Mutating a minibinder against a DUF192 domain-containing protein

The target was a DUF192 domain-containing protein from the Terrabacteria group.

Target sequence: MARSIQVLNHTRNSQPVTRGQVADNLWTRFRGLMGKRSLPEGYGLYFPGESAIHSFFMRIPIDVAYLDRAGRVVHVTNAMPPWRVGPLVRGARNVLELPVGTLERTATRVGDFLEIRFL

Starting binder sequence: GGLKGLIDFFKYVLAEVRRKKGLPPKPSEEHFDEAEEAMRRIYRSMGFSDEEIPPTVFEVLRRAL

Modelled complex:
């Protein structure tokens, strides 16, 4: 099963993810959040090794944070709608997908430092 | 999800199609068509109709290869 994670925003002293998962194999990286009709508050899916995302086969919008290798946010997309290809983000090395509204609730912005903590 | 993850999964499906037919040096149009149909079966099992899938999804995948 996927490893559980938390994500801490050290810049804002907030916690975007209280209990999330890592997409770290062929199937989970493909599936992502496809077909989900809702996501619980505090959930997040972390995609190590991704620098671009798509929302093909999504049923709901999501928030997206793009991180460099050090965990700094280099780009955000609030409420990305289904059936889109996201931007190619220079410097991004990992991506975090979140329930819509999470970035606003946690004040997470470009330049913030996020820590991915494995449970 | 991640765009690389989508492309990698499509590559896996295409490789399975080619293995079953004996592999030519490069994928044929028939191999791409069969891989796309296999992907559509997976998406139908997730509850998506063929009409919900924009044609550009598979154009993106073909261009990535």
């Amino acid at each position: 099963m996927a490893r559980s994670i938390q994500v801490l925003n050290h810049t804002r002293n907030s916690q975007p993810v209280t209990r999330g998962q890592v997409a770290d194999n062929l199937w989970t990286r493909f599936r992502g959040l496809m077909g989900k009709r809702s996501l619980p508050e505090g959930y997040g899916l972390y995609f190590p090794g991704e620098s671009a995302i798509h929302s093909f086969f999504m049923r709901i919008p999501i928030d997206v944070a793009y991180l460099d290798r050090a965990g700094r946010v280099v780009h955000v997309t609030n409420a990305m709608p289904p059936w889109r290809v996201g931007p190619l983000v220079r410097g991004a090395r990992n991506v975090l997908e979140l329930p819509v509204g999470t970035l606003e609730r946690t004040a997470t912005r470009v330049g913030d430092f996020l820590e991915i903590r494995f449970l | 999800g991640g765009l690389k993850g989508l492309i990698d999964f499509f590559k896996y499906v295409l490789a399975e199609v080619r293995r079953k037919k004996g592999l030519p040096p490069k994928p044929s149009e028939e191999h791409f068509d069969e891989a796309e149909e296999a992907m559509r079966r997976i998406y139908r099992s997730m509850g998506f109709s063929d009409e919900e899938i924009p044609p550009t999804v598979f154009e993106v995948l073909r261009r990535a290869l």

All structures and binding effects here were computed rather than measured, and the predictions could be mistaken.

The first design made the mutation F48V in the binder's loop between helices 2 and 3, where the phenylalanine lay against target G35, F57, R59 and W83. In the prediction, this variant seemed to bind less strongly than the starting binder, which remained the running best. It could not be placed reliably on the target, so its contacts were unknown. A short, branched valine probably could not span the surface that the ring had covered.

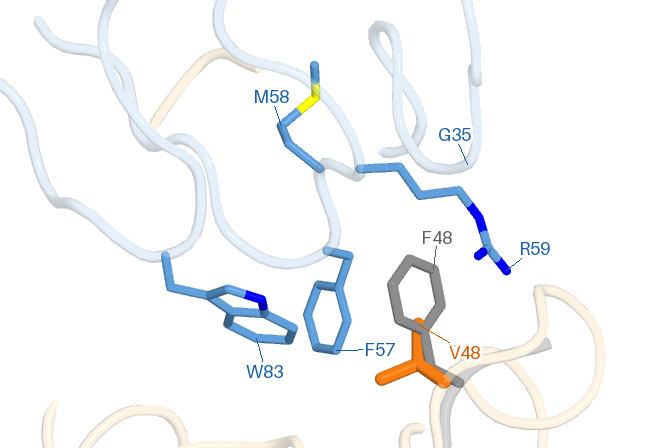
F48V near target G35, F57, R59 and W83, with the old side chain in gray, the new one in orange and target residues in blue. Dashes in these pictures mark polar contacts in a single prediction; the text counts only contacts that most of the models share.

Next came D8E in binder helix 1, where the aspartate only grazed target L26. The predicted outcome, compared with the running best, was a wash. Glutamate made the same marginal contact, suggesting that a longer side chain of the same charge found nothing more to engage.

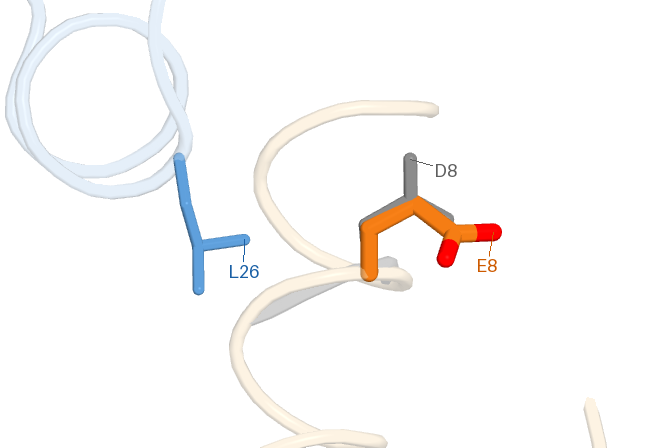
D8E beside target L26.

F9L changed the neighboring residue, whose ring rested on target L26, W27 and F30. With this mutation present, the binder's hold was predicted to loosen. No dependable bound arrangement emerged. Leucine is hydrophobic too, so the loss suggested that this patch of target helix needed the size or flat face of an aromatic ring.

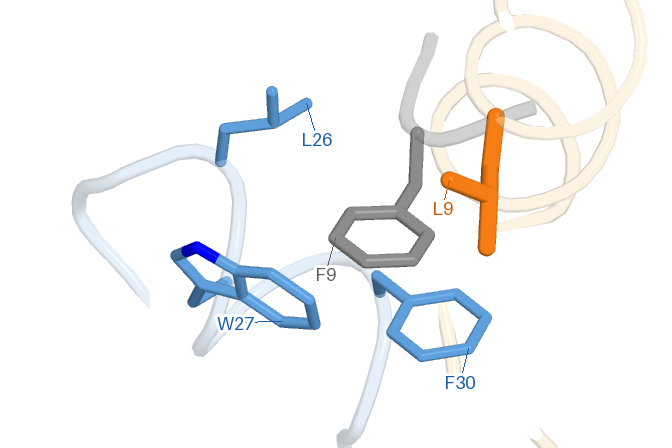
F9L with target L26, W27 and F30.

F9V put a still smaller side chain in place of the same ring on target L26, W27 and F30. The variant behaved in the model as a poorer binder than the running best. Its position on the target was again uncertain, but the result fitted the idea that a small aliphatic group could not replace the aromatic packing.

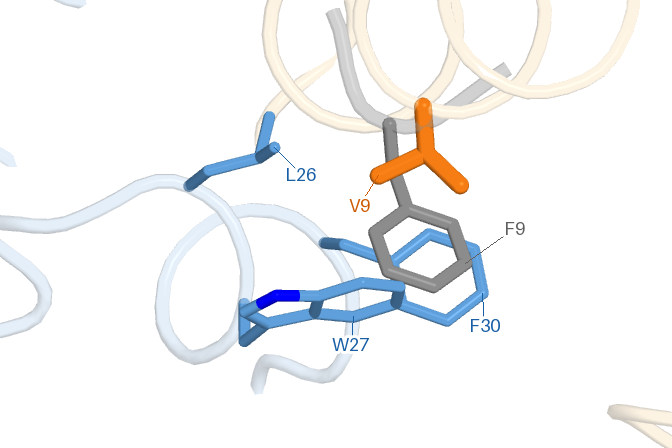
F9V with target L26, W27 and F30.

E52D shortened an acidic residue in the binder's loop that made only glancing contact with target W83. This design was expected to bind about as tightly as the running best. Aspartate also just brushed W83, and with the charge preserved, little seemed to have changed at the interface.

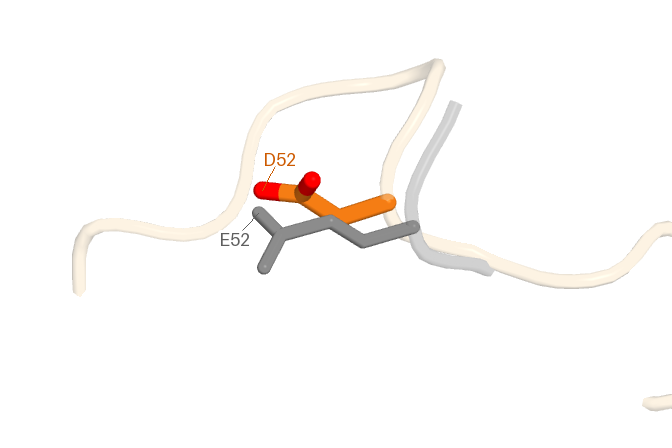
E52D, with no target residue close enough to be drawn.

V57P lay near the start of binder helix 3, where valine sat against target F56 and F57. The variant was predicted to bind far more strongly and became the running best. Proline kept both contacts and reached target W83, while binder T56 settled onto target F56. A backbone hydrogen bond from binder M46 to target R59 was lost. Proline suits the first turn of a helix and stacks well against aromatic rings, and either property may have helped in this sequence.

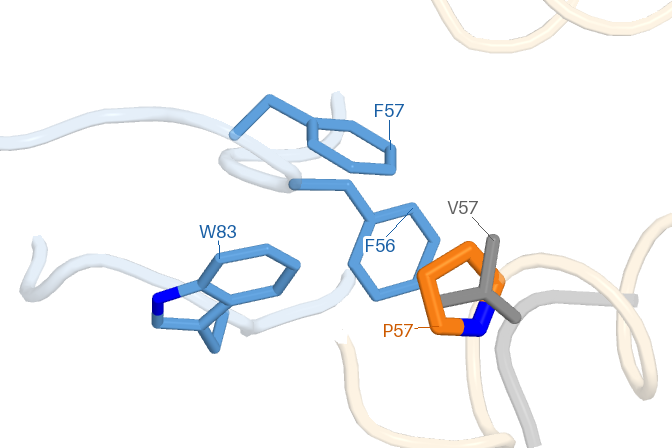
V57P among target F56, F57 and W83.

With V57P carried forward, P54R replaced a binder loop proline that leaned on target W83. The computed outcome was a large gain, making this the new running best. Arginine still lay against W83. Binder M46 gained contact with target R31, binder F48 exchanged target W83 for M34, and the backbone of binder G47 lost its hydrogen bond to target R59. A long cationic side chain can pair favorably with tryptophan, and removing proline may also have let the loop resettle.

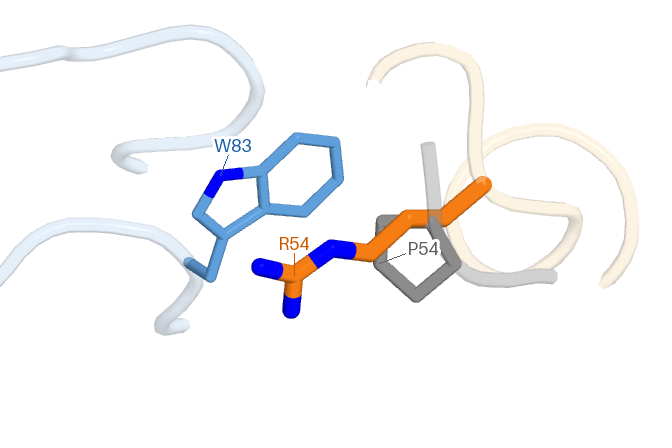
P54R beside target W83.

E52K reversed the charge of the binder's loop glutamate, which in the running best now formed a salt bridge with target R59. The modelled hold on the target loosened greatly. Lysine only skimmed target F57 and W83, and binder M46 lost its contact with target R31. The likely cause was the exchange of an attractive charge pair for a positive charge near an arginine.

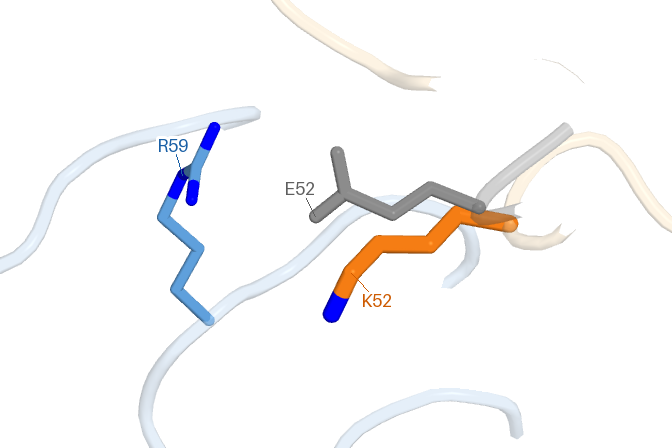
E52K near target R59.

T56E altered a residue of binder helix 3 that touched target F56. The variant behaved in the prediction as the equal of the running best and was not kept. Glutamate maintained the F56 contact. Elsewhere, binder D8 formed a salt bridge with target R29 while binder K4 brought a like charge close to that arginine, and these effects may have offset each other.

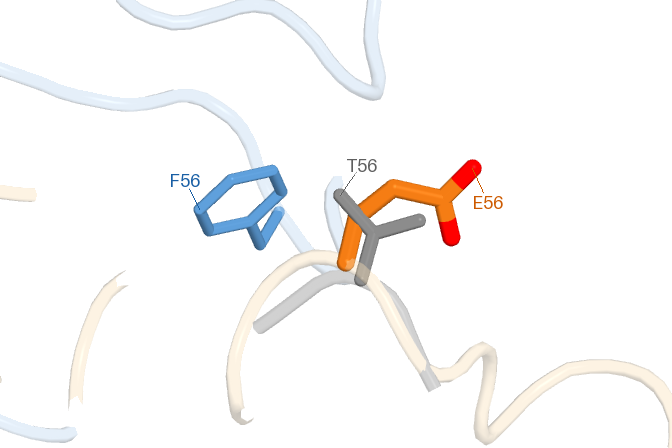
T56E beside target F56.

E36K reversed a charge in binder helix 2, at a position with no lasting target contact. The variant was expected to bind more tightly, and it became the running best, carrying V57P and P54R as well. Lysine had no lasting contact either, and the only addition was between binder L3 and target V85. The contacts did not readily explain the gain, though an indirect effect through charge or helix positioning was possible.

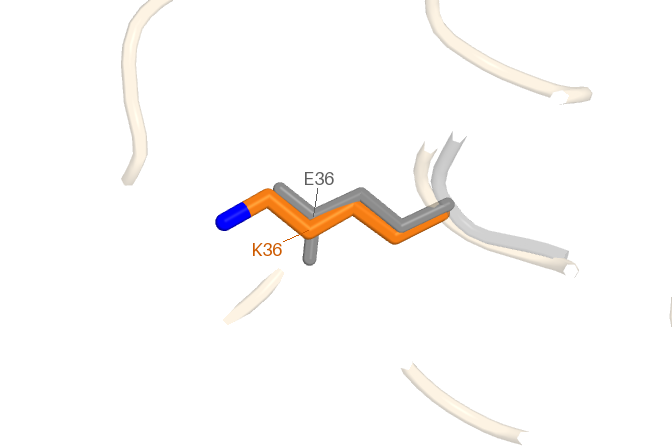
E36K, with no target residue near enough to be shown.

E52W put a large aromatic residue in place of the binder glutamate that paired with target R59. In the model it seemed to bind less strongly than the running best. Tryptophan spread over target F57, M58, R59 and W83, but the salt bridge was gone and binder F48 no longer touched R59. The added packing apparently did not repay those losses.

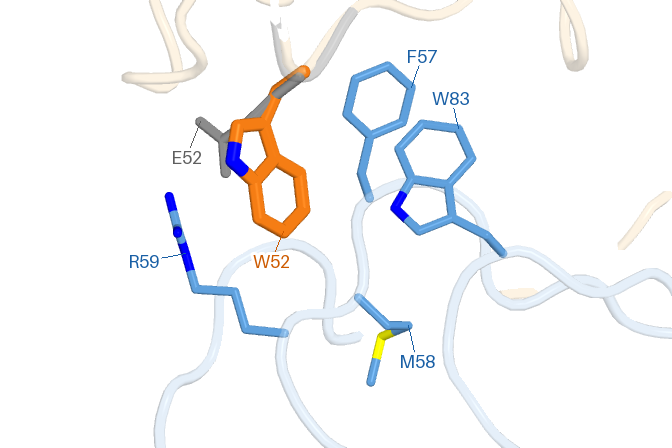
E52W with target F57, M58, R59 and W83.

F9W enlarged the ring in binder helix 1 that lay on target L26, W27 and F30. The predicted result was neither a gain nor a loss, and the running best kept its phenylalanine. Tryptophan met the same target residues. Taken with the leucine and valine designs, this suggested that the site wanted an aromatic ring but offered no reward for a larger one.

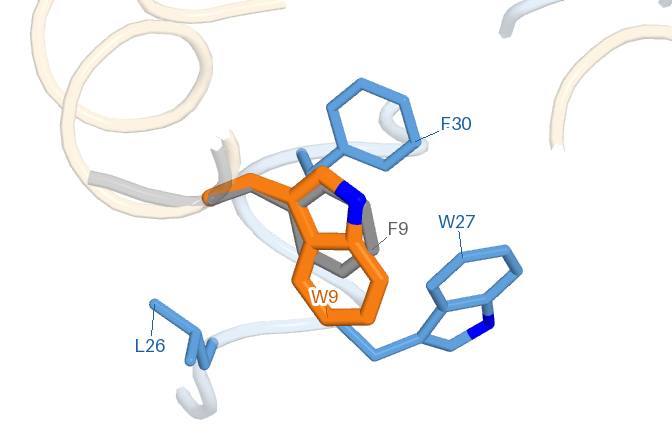
F9W with target L26, W27 and F30.

P57Y replaced the proline in binder helix 3 that nestled among target F56, F57 and W83. With tyrosine there, the binder's grip was predicted to weaken. The new side chain touched F56 and F57 but not W83. Binder L3 also lost target I53 and V85, and binder M46 lost target R31, so the bulky ring may have shifted how the whole binder sat.

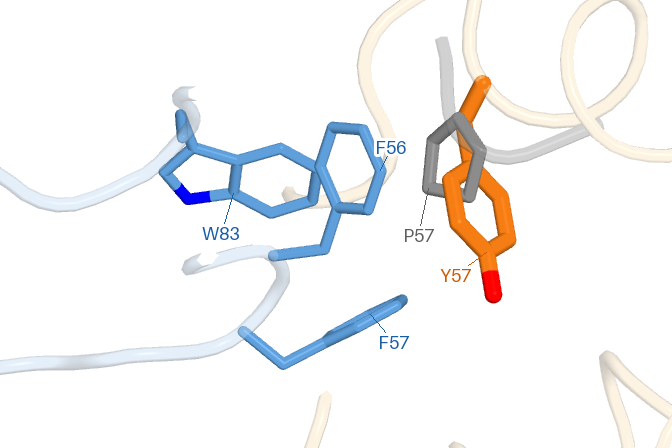
P57Y among target F56, F57 and W83.

G2H added a side chain near the binder's N terminus, where glycine lightly contacted target R29, F47, E50, A52, I53 and H54. The variant was modelled as a weaker binder than the running best. Histidine pressed against target R29, F47 and E50 and formed hydrogen bonds with R29 and the E50 backbone. Binder K4 gained packing with E50, but the backbones of binder L3 and K4 lost their hydrogen bonds to it, and L3 lost target V85. Making room for histidine probably disturbed backbone interactions worth more than the new ones.

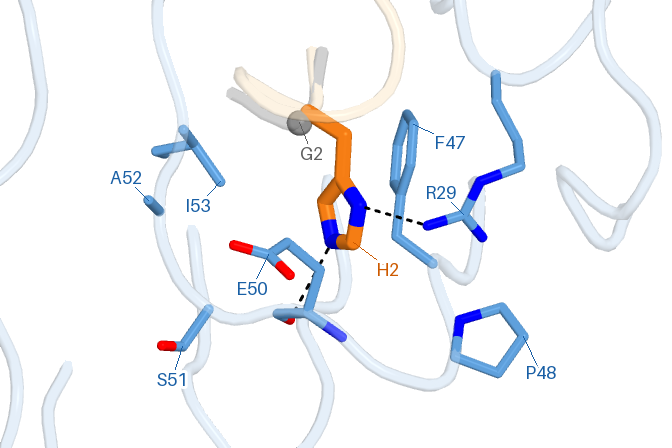
G2H with nearby target residues, including R29, F47 and E50.

R54K exchanged the binder's loop arginine, which lay along target W83, for another basic residue. It was expected to bind about as tightly as the running best, and arginine stayed. Lysine kept the W83 contact, consistent with either long, positive side chain being able to serve against that ring.

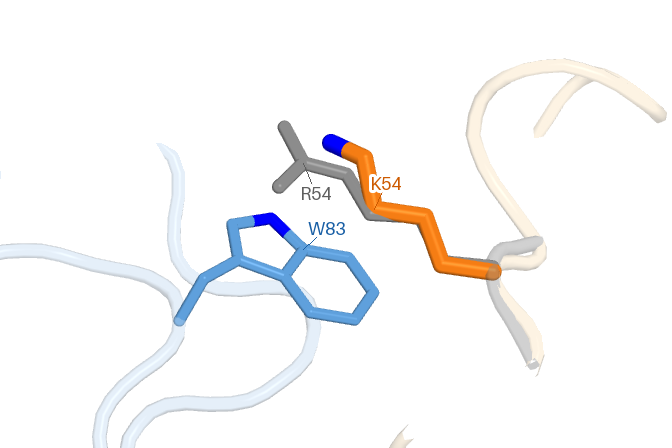
R54K beside target W83.

P57V restored the original valine where the binder's proline touched target F56, F57 and W83. This variant seemed, by prediction, to bind about as strongly as the running best, which retained proline. Valine contacted only F56 and F57, and binder L3 lost target V85. The contacts did not explain why undoing a large gain cost so little. The later mutations, P54R and E36K, may have made the proline less important.

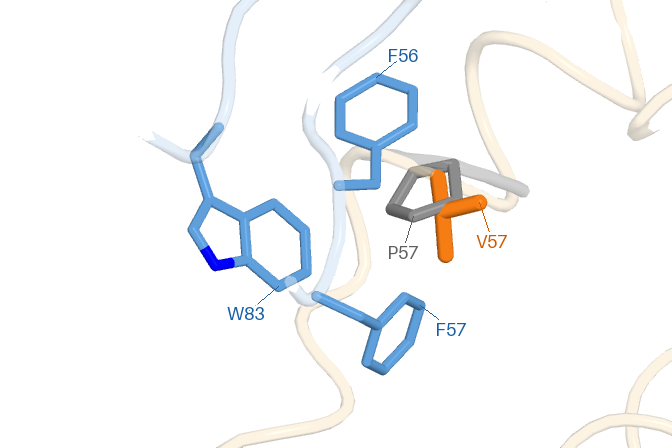
P57V among target F56, F57 and W83.

Y43L changed a tyrosine in binder helix 2 that covered target F30, M34 and F57. Against the running best, the computed outcome was a wash. Leucine reached only F57, and binder L3 lost target I53 and V85, while the backbone of binder G47 regained its hydrogen bond to target R59. That bond may have compensated, or the tyrosine may have contributed less than its contacts implied.

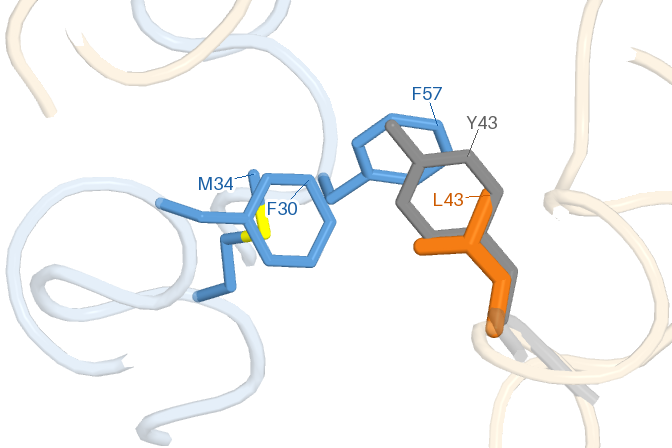
Y43L with target F30, M34 and F57.

F48K placed a charge at the binder loop position whose ring now lay against target M34, G35, F57 and R59. The binder's hold was predicted to loosen sharply. Lysine made only slight contact with R59. Binder E52 lost its salt bridge to that residue, binder R54 came near the like charge of target R84, and binder L3 lost target V85. Together with F48V, this suggested that the phenylalanine anchored the loop, and that a positive charge was a poor substitute beside R59.

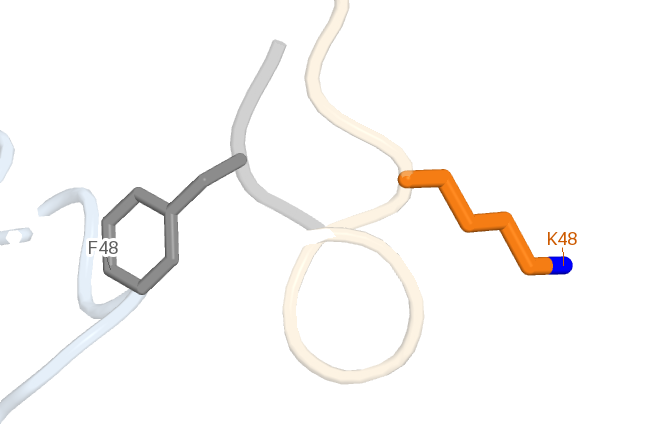
F48K, with the old binder laid onto the new pose and no target residue close enough to be drawn.

L6F enlarged a residue of binder helix 1 that fitted against target F30, H54 and F56. The variant behaved in the model as a binder equivalent to the running best and was not kept. Phenylalanine held those contacts and added target M34, while binder L3 lost target V85. The site appeared to accept either hydrophobic side chain.

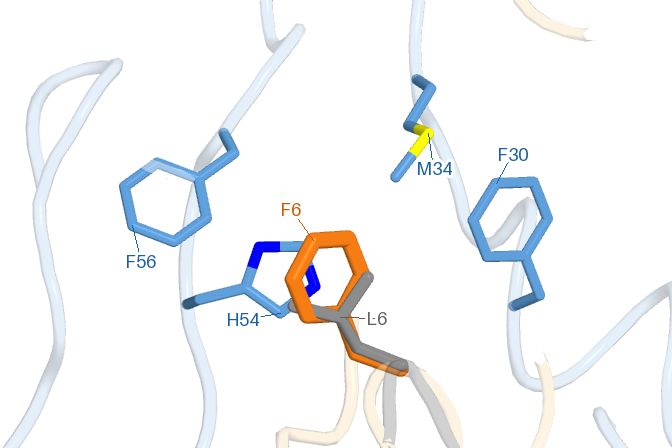
L6F with target F30, M34, H54 and F56.

The best design overall carried E36K, P54R and V57P. It was predicted to bind far more strongly than the starting binder, and its interface was modelled with confidence.

Final binder sequence: GGLKGLIDFFKYVLAEVRRKKGLPPKPSEEHFDEAKEAMRRIYRSMGFSDEEIRPTPFEVLRRAL

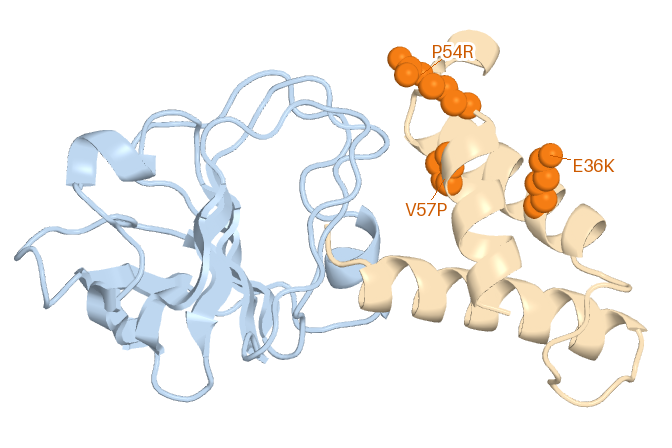
The final complex, with the target in pale blue, the binder in pale orange and the side chains changed by E36K, P54R and V57P as orange spheres.

The predictions favored a binder that combined backbone hydrogen bonds at its N terminus with broad hydrophobic packing. Binder G1 bonded to target H54 and E97, binder L3 to target A52, and the backbone from L3 to G5 to target E50, an arrangement better served by glycine than histidine at position 2. Binder L3, L6, F9 and M46 supplied much of the packing. Position 9 needed an aromatic ring against target L26, W27 and F30, whereas position 6 accepted leucine or phenylalanine and position 43 tyrosine or leucine.

Farther along the binder, the predictions favored phenylalanine at 48, an acidic residue at 52 facing target R59, and arginine or lysine at 54 against target W83. Position 57 suited a compact side chain on target F56 and F57, with proline far ahead at first and valine comparable once the other mutations were present. Lysine was preferred to glutamate at 36, for no clear structural reason. The changes to avoid were smaller aliphatic residues at 9 or 48, lysine at 48 or 52, and bulky rings at 2, 52 or 57, even where they added contacts of their own.